# Working the helical face of S100-A10 with a nanobody

The target is S100-A10, a small helical protein best known as the partner of annexin A2. The site poses a mixed chemical problem. Its helices offer a greasy patch, target M13, F14 and F69, but charged and polar residues crowd around it: H7, E10, H17, K18 and K37 on the helices, and D22, K23 and E24 in a nearby loop. A binder has to bury nonpolar surface in the middle while matching charges at the rim.

The structures and rankings here are all computed, coming from a model's own scoring of the interface; nothing was measured in a laboratory, and whether any design really binds is unknown.

Target sequence: MPSQLEHAMETLMFTFHKYAGDKEHLAKEDLRALMDKEFPGFLENQRDPNALDRILRDVEQSRDGRVGFQGFFSLVAGLTIACN

The binder is a nanobody, a single antibody domain that makes most of its contacts through three loops, CDR1 to CDR3. Residues are numbered sequentially along each chain as shown.

Starting nanobody: QVQLQESGGGLVQAGGSLRLSCAASGRIEHILDDAWFRQTPGKEREFVAAINRKGEQTLYADSVKGRLTISRGNAKNTVSLQMNVLKPDDTAVYYCAAIEDDGGPFYRYWGQGTQVTVSS

The predicted pose of the binder on its target:
């Protein structure tokens, strides 16, 4: 029987693929869709119209506009802290 | 090496049902997770559904939730997609894909695809 933590890790992996499709990364548009669907209201509550671009810069690994699997985990960690 | 082969596609009227199957062969003991993707001409392949190795956890795209069901077969080397209440928008080539335990968390193995066409 998988632990609750193992279940959560599987959910994160499936969620990454739900938005990345067959890519090994999330593009900006994928990240926007993920944020809007999984964290509704979060981007709107920021007082910066460039909030998505700042988030992208914080989690991209190679400054190429792509969020890999590791960057996705960094995003989730940051959101967990911010959303308590 | 793992080989994946889809079957069960075809033509169906809107509101109808189809059941797709994906058979895996080769070094199947290394397969962790399986998924279905679909693609229409001119668009990127999109995620449809995923299932973990034990068949206990699934995730669905919002557009198919409640209508499509992913499951594993009795022998654990098959994955099925039960497709109910089909809509013309479900018309696509459907691909099965697999993650292996030493290839990272990415779908490395892909089938050739099976066409599903839903007529009005």
């Amino acid at each position: 029987m998988p632990s609750q933590l193992e279940h959560a890790m599987e959910t994160l992996m499936f969620t990454f693929h739900k938005y990345a499709g067959d890519k090994e990364h999330l593009a900006k548009e994928d990240l926007r869709a993920l944020m809007d669907k999984e964290f509704p209201g979060f981007l709107e509550n920021q007082r910066d119209p460039n909030a998505l671009d700042r988030i992208l810069r914080d989690v991209e690994q190679s400054r190429d506009g792509r969020v890999g699997f590791q960057g996705f985990f960094s995003l989730v960690a940051g959101l967990t802290i911010a959303c308590n | 090496q793992v080989q994946l082969q889809e079957s069960g596609g075809g033509l169906v009227q809107a509101g109808g049902s189809l059941r797709l199957s994906c058979a895996a062969s080769g070094r199947i003991e290394h397969i962790l997770d399986d998924a279905w993707f679909r693609q229409t001409p001119g668009k990127e392949r999109e995620f449809v559904a995923a299932i973990n190795r034990k068949g206990e956890q699934t995730l669905y795209a919002d557009s198919v939730k409640g209508r499509l069901t992913i499951s594993r077969g009795n022998a654990k080397n098959t994955v099925s997609l039960q497709m109910n209440v089909l809509k013309p928008d479900d018309t696509a080539v459907y691909y099965c894909a697999a993650i292996e335990d030493d290839g990272g968390p990415f779908y490395r193995y892909w089938g050739q695809g099976t066409q599903v066409t839903v007529s009005s």

In the starting model, binder L59 and A50 packed on target F14, while I99, P105 and F106 in CDR3 covered M13, F16 and F69. At the rim, binder E44 paired with target K23, R45 with D22, D62 with K18 and K37, and R108 with E24. Each step below made one substitution in the incumbent, meaning the best design so far.

## Step 1: F106E

Binder F106, in CDR3, packed on target F16, E24 and F69. The substitution put an acid in place of this aromatic ring. The variant was inferior by the score, and the starting design stayed the incumbent. E106 touched only target E24, and the salt bridges from binder E44 to K23 and R108 to E24 disappeared. The likely reason is that a negative charge suits neither the phenylalanines nor the acidic E24.

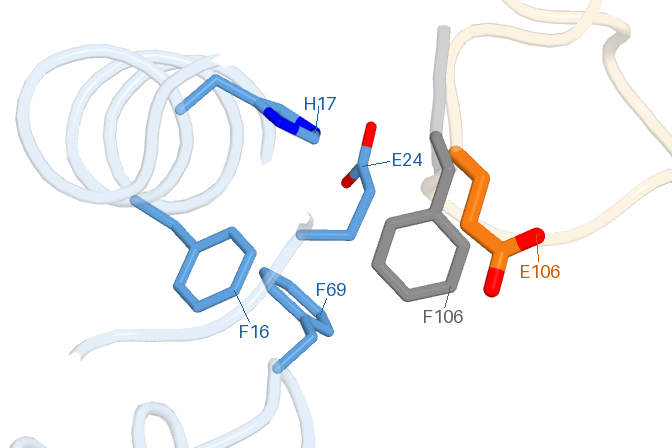
F106E in close-up, with the old side chain in gray, the new one in orange and target residues F16, H17, E24 and F69 in blue. The close-ups each come from a single predicted structure, whose polar contacts are dashed; the text follows the consensus of the predictions, so the two can differ.

## Step 2: L59I

L59, in CDR2, lay against target F14 and the K18 side chain. Isoleucine keeps the size and the greasiness but moves the branch closer to the backbone. The model predicted weaker binding, so the incumbent was unchanged. I59 still packed on F14 and K18, and binder Q57 even gained a hydrogen bond to H7. The contacts do not explain the drop; the altered side-chain shape may fit less well.

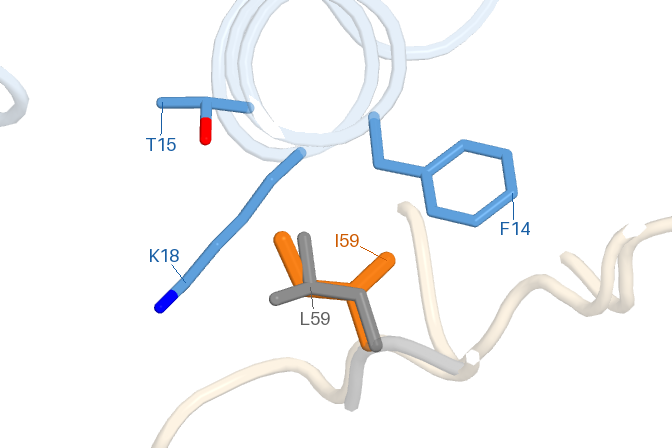
L59I in close-up, with target residues F14, T15 and K18.

## Step 3: F106V

This step returned to F106 and its contacts with target F16, E24 and F69, now trying a small nonpolar side chain. The variant was expected to be a weaker binder, and the incumbent held. V106 reached only E24, and binder R108 lost its salt bridge with that same residue. Valine is nonpolar but probably too small to cover what the phenylalanine ring had covered.

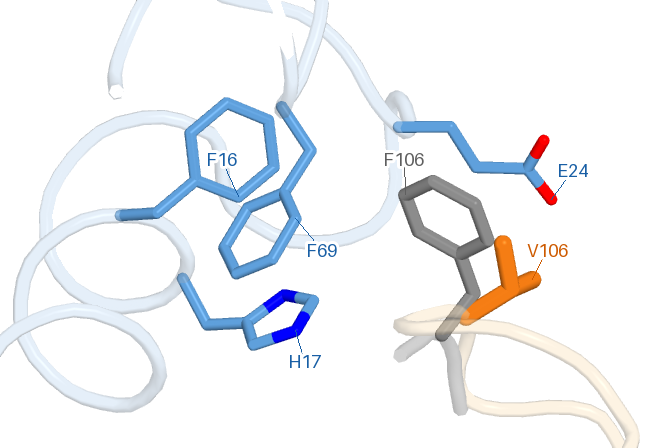
F106V in close-up, with target residues F16, H17, E24 and F69.

## Step 4: P105T

Binder P105, in CDR3, packed on target M13 and F69, and its backbone made a hydrogen bond to H17. Threonine is similar in bulk but more polar, and it lacks proline's ring. The substitution was predicted to diminish binding severely, and it was not kept. The model no longer settled on a reliable placement, so there are no new contacts to read. Losing the rigidity that proline gives the loop is a plausible cause.

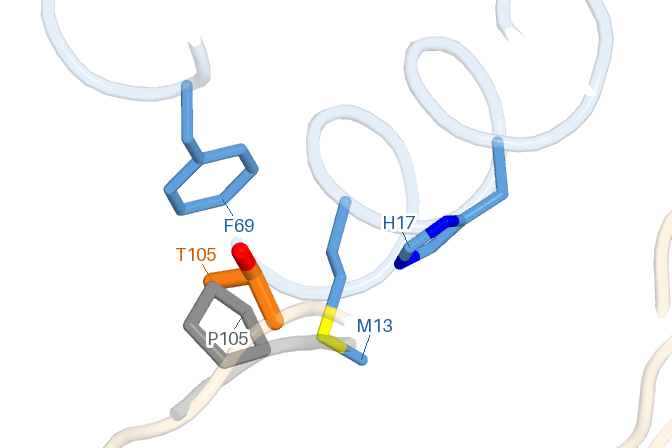
P105T in close-up, with target residues M13, H17 and F69.

## Step 5: G104W

G104, next to P105 in CDR3, had no steady contact with the target. Tryptophan is the largest change possible there, from no side chain to a broad aromatic one. The variant was superior by the score and became the new incumbent. W104 packed on target M13 and F69, while binder D33 gave up its contact with M13. The gain probably comes from the extra nonpolar surface buried on the greasy patch.

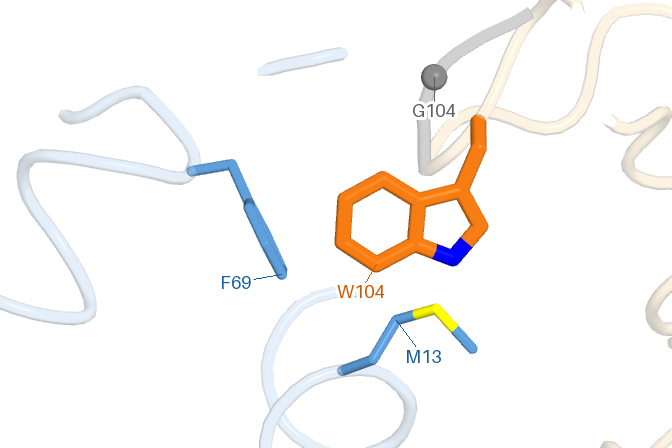
G104W in close-up, with target residues M13 and F69.

## Step 6: E56D

E56, in CDR2, only grazed target M1 and P2. Aspartate carries the same charge on a shorter side chain. The score hardly moved, and the incumbent was retained. D56 made a hydrogen bond to target H7 but also brought its negative charge near E10, while binder N52 gained a hydrogen bond to E10. The new polar contacts may have been offset by the repulsion between the two acids.

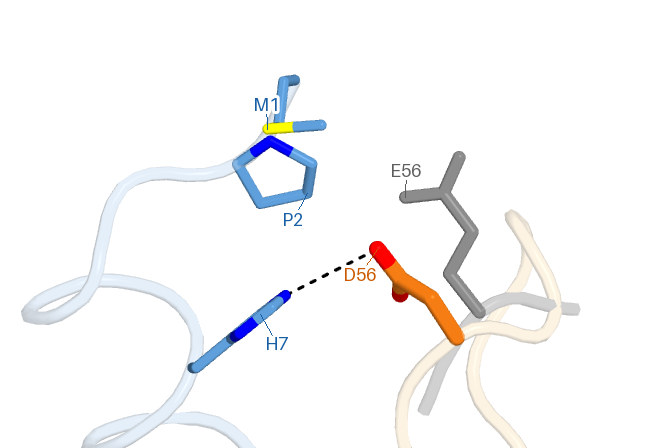
E56D in close-up, with target residues M1, P2 and H7.

## Step 7: Q57N

The side chain of Q57, in CDR2, made hydrogen bonds to the backbone of target H7 and to T11, and packed on H7 and E10. Asparagine has the same amide on a shorter side chain. The substitution was predicted to boost binding, and it was carried forward. N57 kept the bond to the H7 backbone, added hydrogen bonds to H7 and E10 while keeping one to T11, and packed on H7 and F14. Binder N52 also now bonded to E10, and L59 reached T15, though P105 lost M13. The shorter amide seems to suit this polar stretch of helix better.

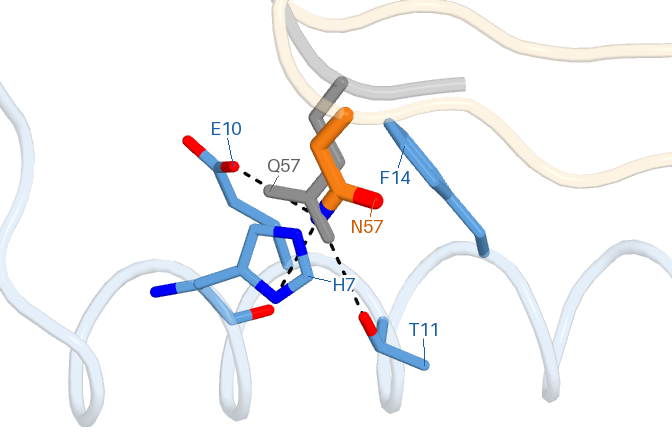
Q57N in close-up, with target residues H7, E10, T11 and F14.

## Step 8: P105Y

P105 now packed on target F69 and kept its backbone hydrogen bond to H17. Tyrosine offered a large aromatic side chain in its place. The variant was inferior by a wide margin, and the incumbent stood. No dependable placement emerged. Added aromatic surface evidently did not make up for the loss of proline, which again points to the rigid ring as the likely asset.

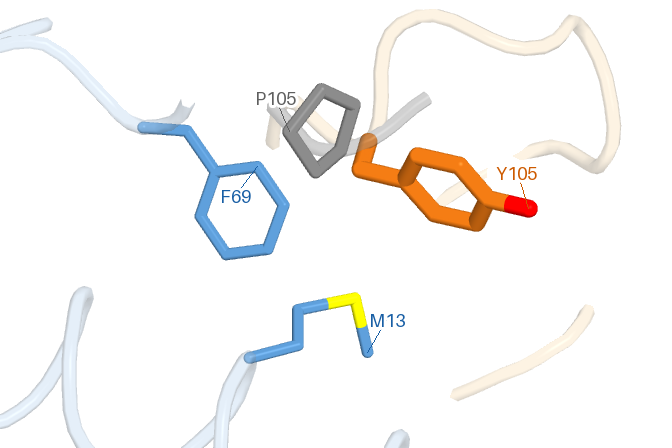
P105Y in close-up, with target residues M13 and F69.

## Step 9: L59E

By this point L59 packed on target F14, T15 and K18. Glutamate introduced a negative charge, with a lysine close by that might welcome it. Binding was predicted to be far weaker, and the substitution was dropped. The model gave no trustworthy pose. Any attraction to K18 apparently could not pay for placing a charge against F14.

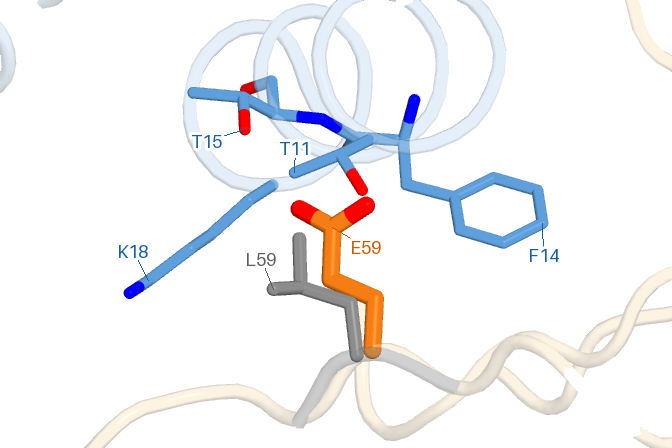
L59E in close-up, the variant laid onto the earlier design's pose, with target residues T11, F14, T15 and K18.

## Step 10: I99R

I99, in CDR3, packed on target M13. Arginine is longer and positively charged. The variant was expected to be a much weaker binder, and the incumbent remained. The predicted placement fell apart. A charged side chain is probably costly to bury against a nonpolar methionine.

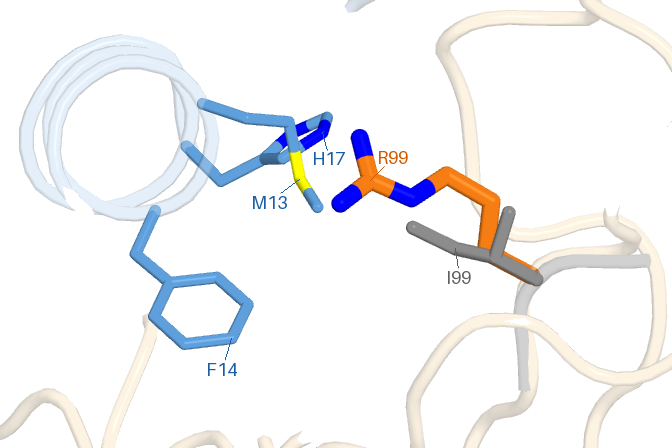
I99R in close-up, the variant laid onto the earlier design's pose, with target residues M13, F14 and H17.

## Step 11: T58G

T58, in CDR2, made only a marginal contact with target F14. Glycine removed its side chain altogether. The design scored far below the incumbent, which was kept. The interface could no longer be modelled with confidence. So slight a contact does not explain so large a loss; glycine's extra flexibility, between two contact residues, may be to blame.

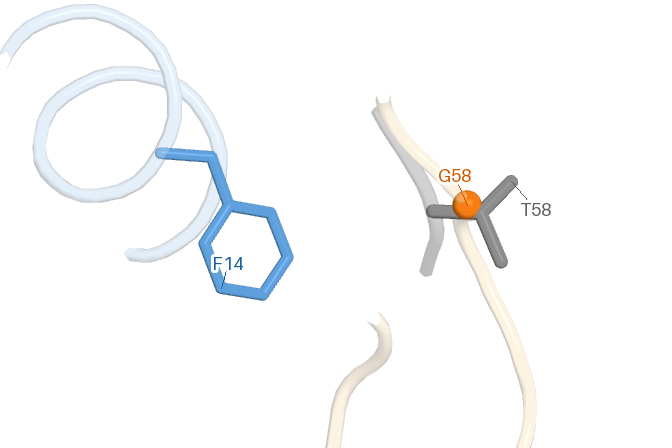
T58G in close-up, with target residue F14.

## Step 12: P105G

At P105, with its packing on target F69 and backbone hydrogen bond to H17, glycine took away the ring and left a flexible backbone. Predicted binding dropped sharply, and the incumbent was unchanged. G105 kept the backbone bond to H17, but binder W104 lost F69 and R108 lost its salt bridge with E24. The H17 bond is therefore not enough alone, and a looser loop is the likely problem.

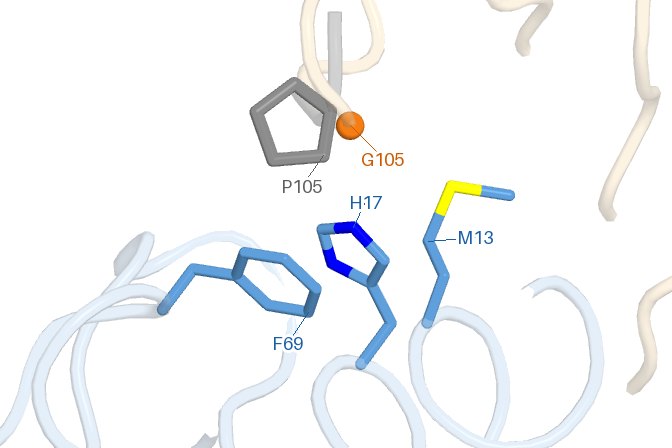
P105G in close-up, with target residues M13, H17 and F69.

## Step 13: Y107V

Y107, in CDR3, packed on target H17. Valine is smaller and lacks both the aromatic ring and the hydroxyl. By the score the variant was greatly inferior, and it was set aside. The model offered no reliable arrangement. Losing the ring that lay against H17 is a reasonable explanation.

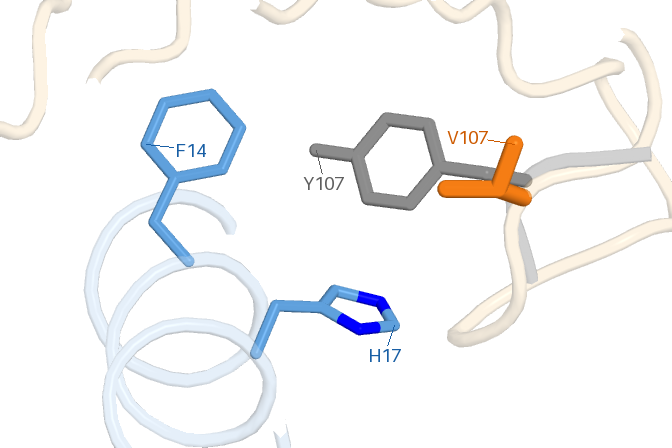
Y107V in close-up, the variant laid onto the earlier design's pose, with target residues F14 and H17.

## Step 14: N52I

N52, in CDR2, made a hydrogen bond to target E10 and packed on it. Isoleucine is similar in size but cannot form that bond through its side chain. The variant was predicted to bind far more weakly, and the incumbent stayed. Its pose was not dependable. A nonpolar side chain probably leaves the charged E10 without a partner.

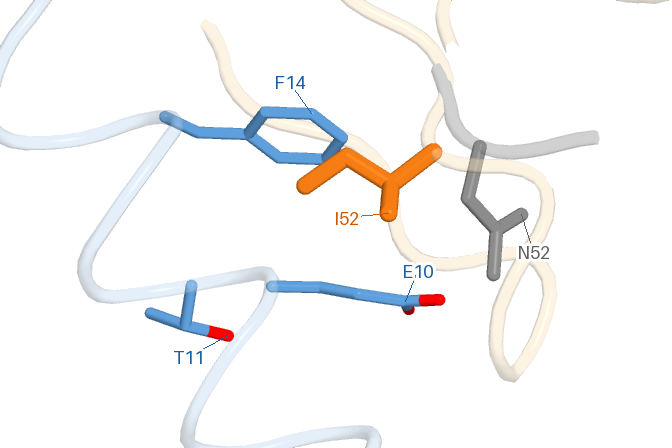
N52I in close-up, the variant laid onto the earlier design's pose, with target residues E10, T11 and F14.

## Step 15: K54Y

K54, in CDR2, brushed target M1 and P2 without settling on either. Tyrosine exchanged its positive charge for an aromatic ring. The variant was predicted to bind more tightly and became the new incumbent. Y54 packed on P2, and binder E56 gained a hydrogen bond to H7 while coming close to the like-charged E10. An aromatic ring against proline is the probable source of the gain.

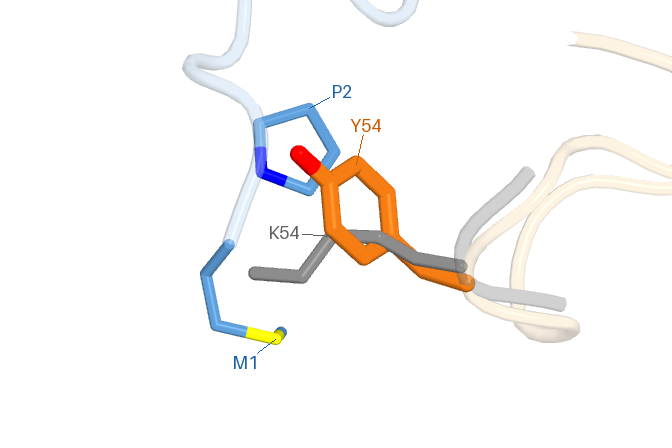
K54Y in close-up, with target residues M1 and P2.

## Step 16: D33M

D33, in CDR1, packed on target F14 but held its negative charge near E10. Methionine removed that charge and added nonpolar length. The variant was inferior by the score, so the incumbent was kept. M33 packed on E10, M13 and F14, yet binder R108 lost its salt bridge with E24 and L59 lost T15. Those losses may contribute, but the contacts at position 33 itself would have suggested the opposite result.

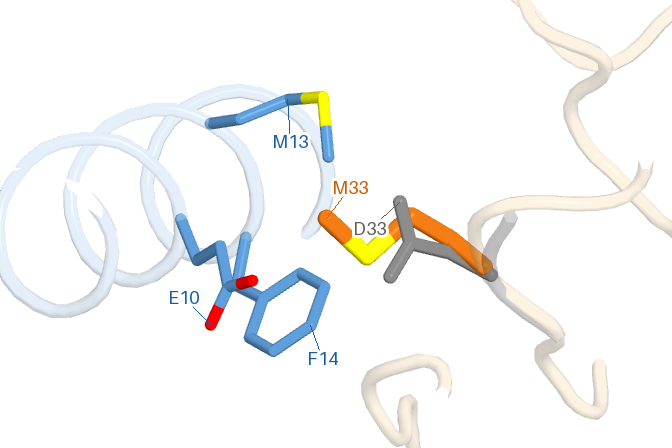
D33M in close-up, with target residues E10, M13 and F14.

## Step 17: E56D

E56 now packed on target P2, made a hydrogen bond to H7 and sat near E10. The shorter acid was tried again in this changed setting. The score was essentially level, and the incumbent was retained. D56 kept the bond to H7 and packed on it, but gave up P2, and binder W104 lost M13. The preserved charge and hydrogen bond may explain why so little changed.

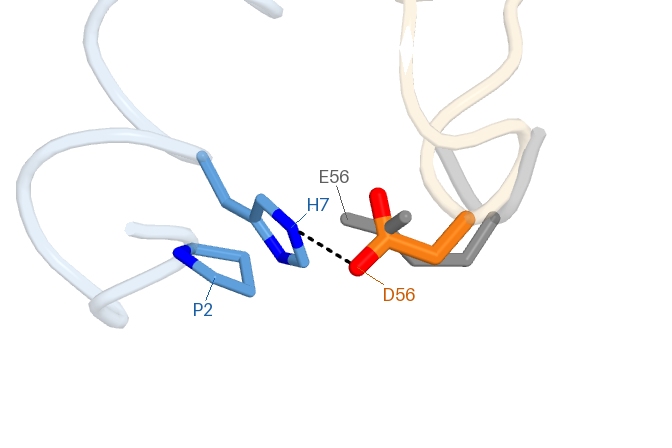
E56D in close-up, with target residues P2 and H7.

## Step 18: R108H

R108, in CDR3, formed a salt bridge with target E24. Histidine is shorter and more weakly basic. The two designs were predicted to bind about equally well, and the incumbent stayed in place. H108 only skimmed E24, while binder F106 gained packing on H17. That new contact may have offset the lost salt bridge.

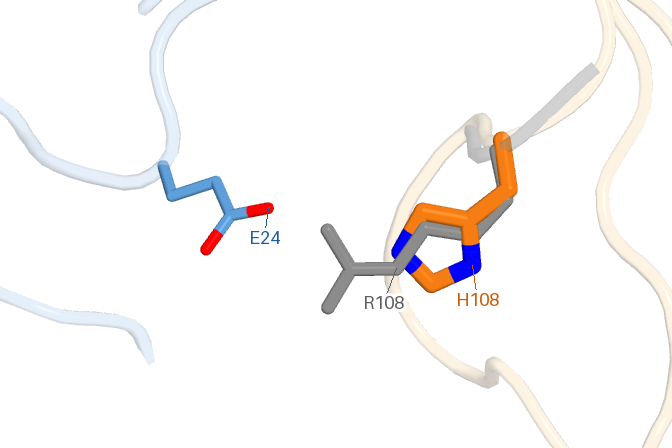
R108H in close-up, with target residue E24.

## The resulting design

The best design overall was the incumbent from step 15, carrying G104W, Q57N and K54Y. It ranked far above the starting nanobody, with a confidently predicted interface.

Final nanobody: QVQLQESGGGLVQAGGSLRLSCAASGRIEHILDDAWFRQTPGKEREFVAAINRYGENTLYADSVKGRLTISRGNAKNTVSLQMNVLKPDDTAVYYCAAIEDDGWPFYRYWGQGTQVTVSS

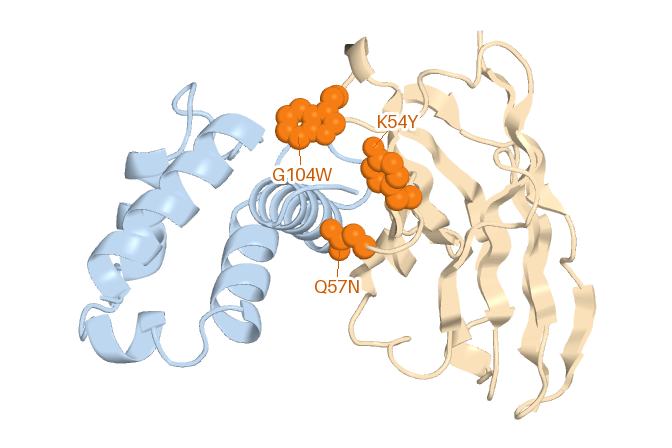
The whole final complex, with the target in pale blue, the binder in pale orange and the side chains that differ from the start as orange spheres.

## What this target wants from a binder

The predictions favor a nonpolar core over target M13, F14 and F69. Binder W104 adds aromatic cover there, I99 should not become arginine, and L59 outranked both isoleucine and, by far more, glutamate. F106 outranked glutamate and valine, though only before the other substitutions were in place. P105 looks least replaceable: threonine, tyrosine and glycine all fell far behind, which favors a rigid proline over any particular side-chain contact.

Around target H7 and E10, the predictions favor compact amides, with asparagine at 57 and 52. At 56, either acid will serve. Y54 suits target P2, and Y107 suits H17 better than valine does. T58 is best not turned into glycine, even though it touches little.

Charge deserves caution. Acids fared poorly at 59 and 106, yet D33 outranked methionine despite lying near E10, for reasons the contacts leave open. The salt bridge from R108 to E24 appears dispensable, since histidine scored about the same. The pairings of binder E44 with K23, R45 with D22, and D62 with K18 and K37 were never tested by substitution, so keeping them is sensible but unproven. Each result also belongs to the design in which it was tried, and could shift in another.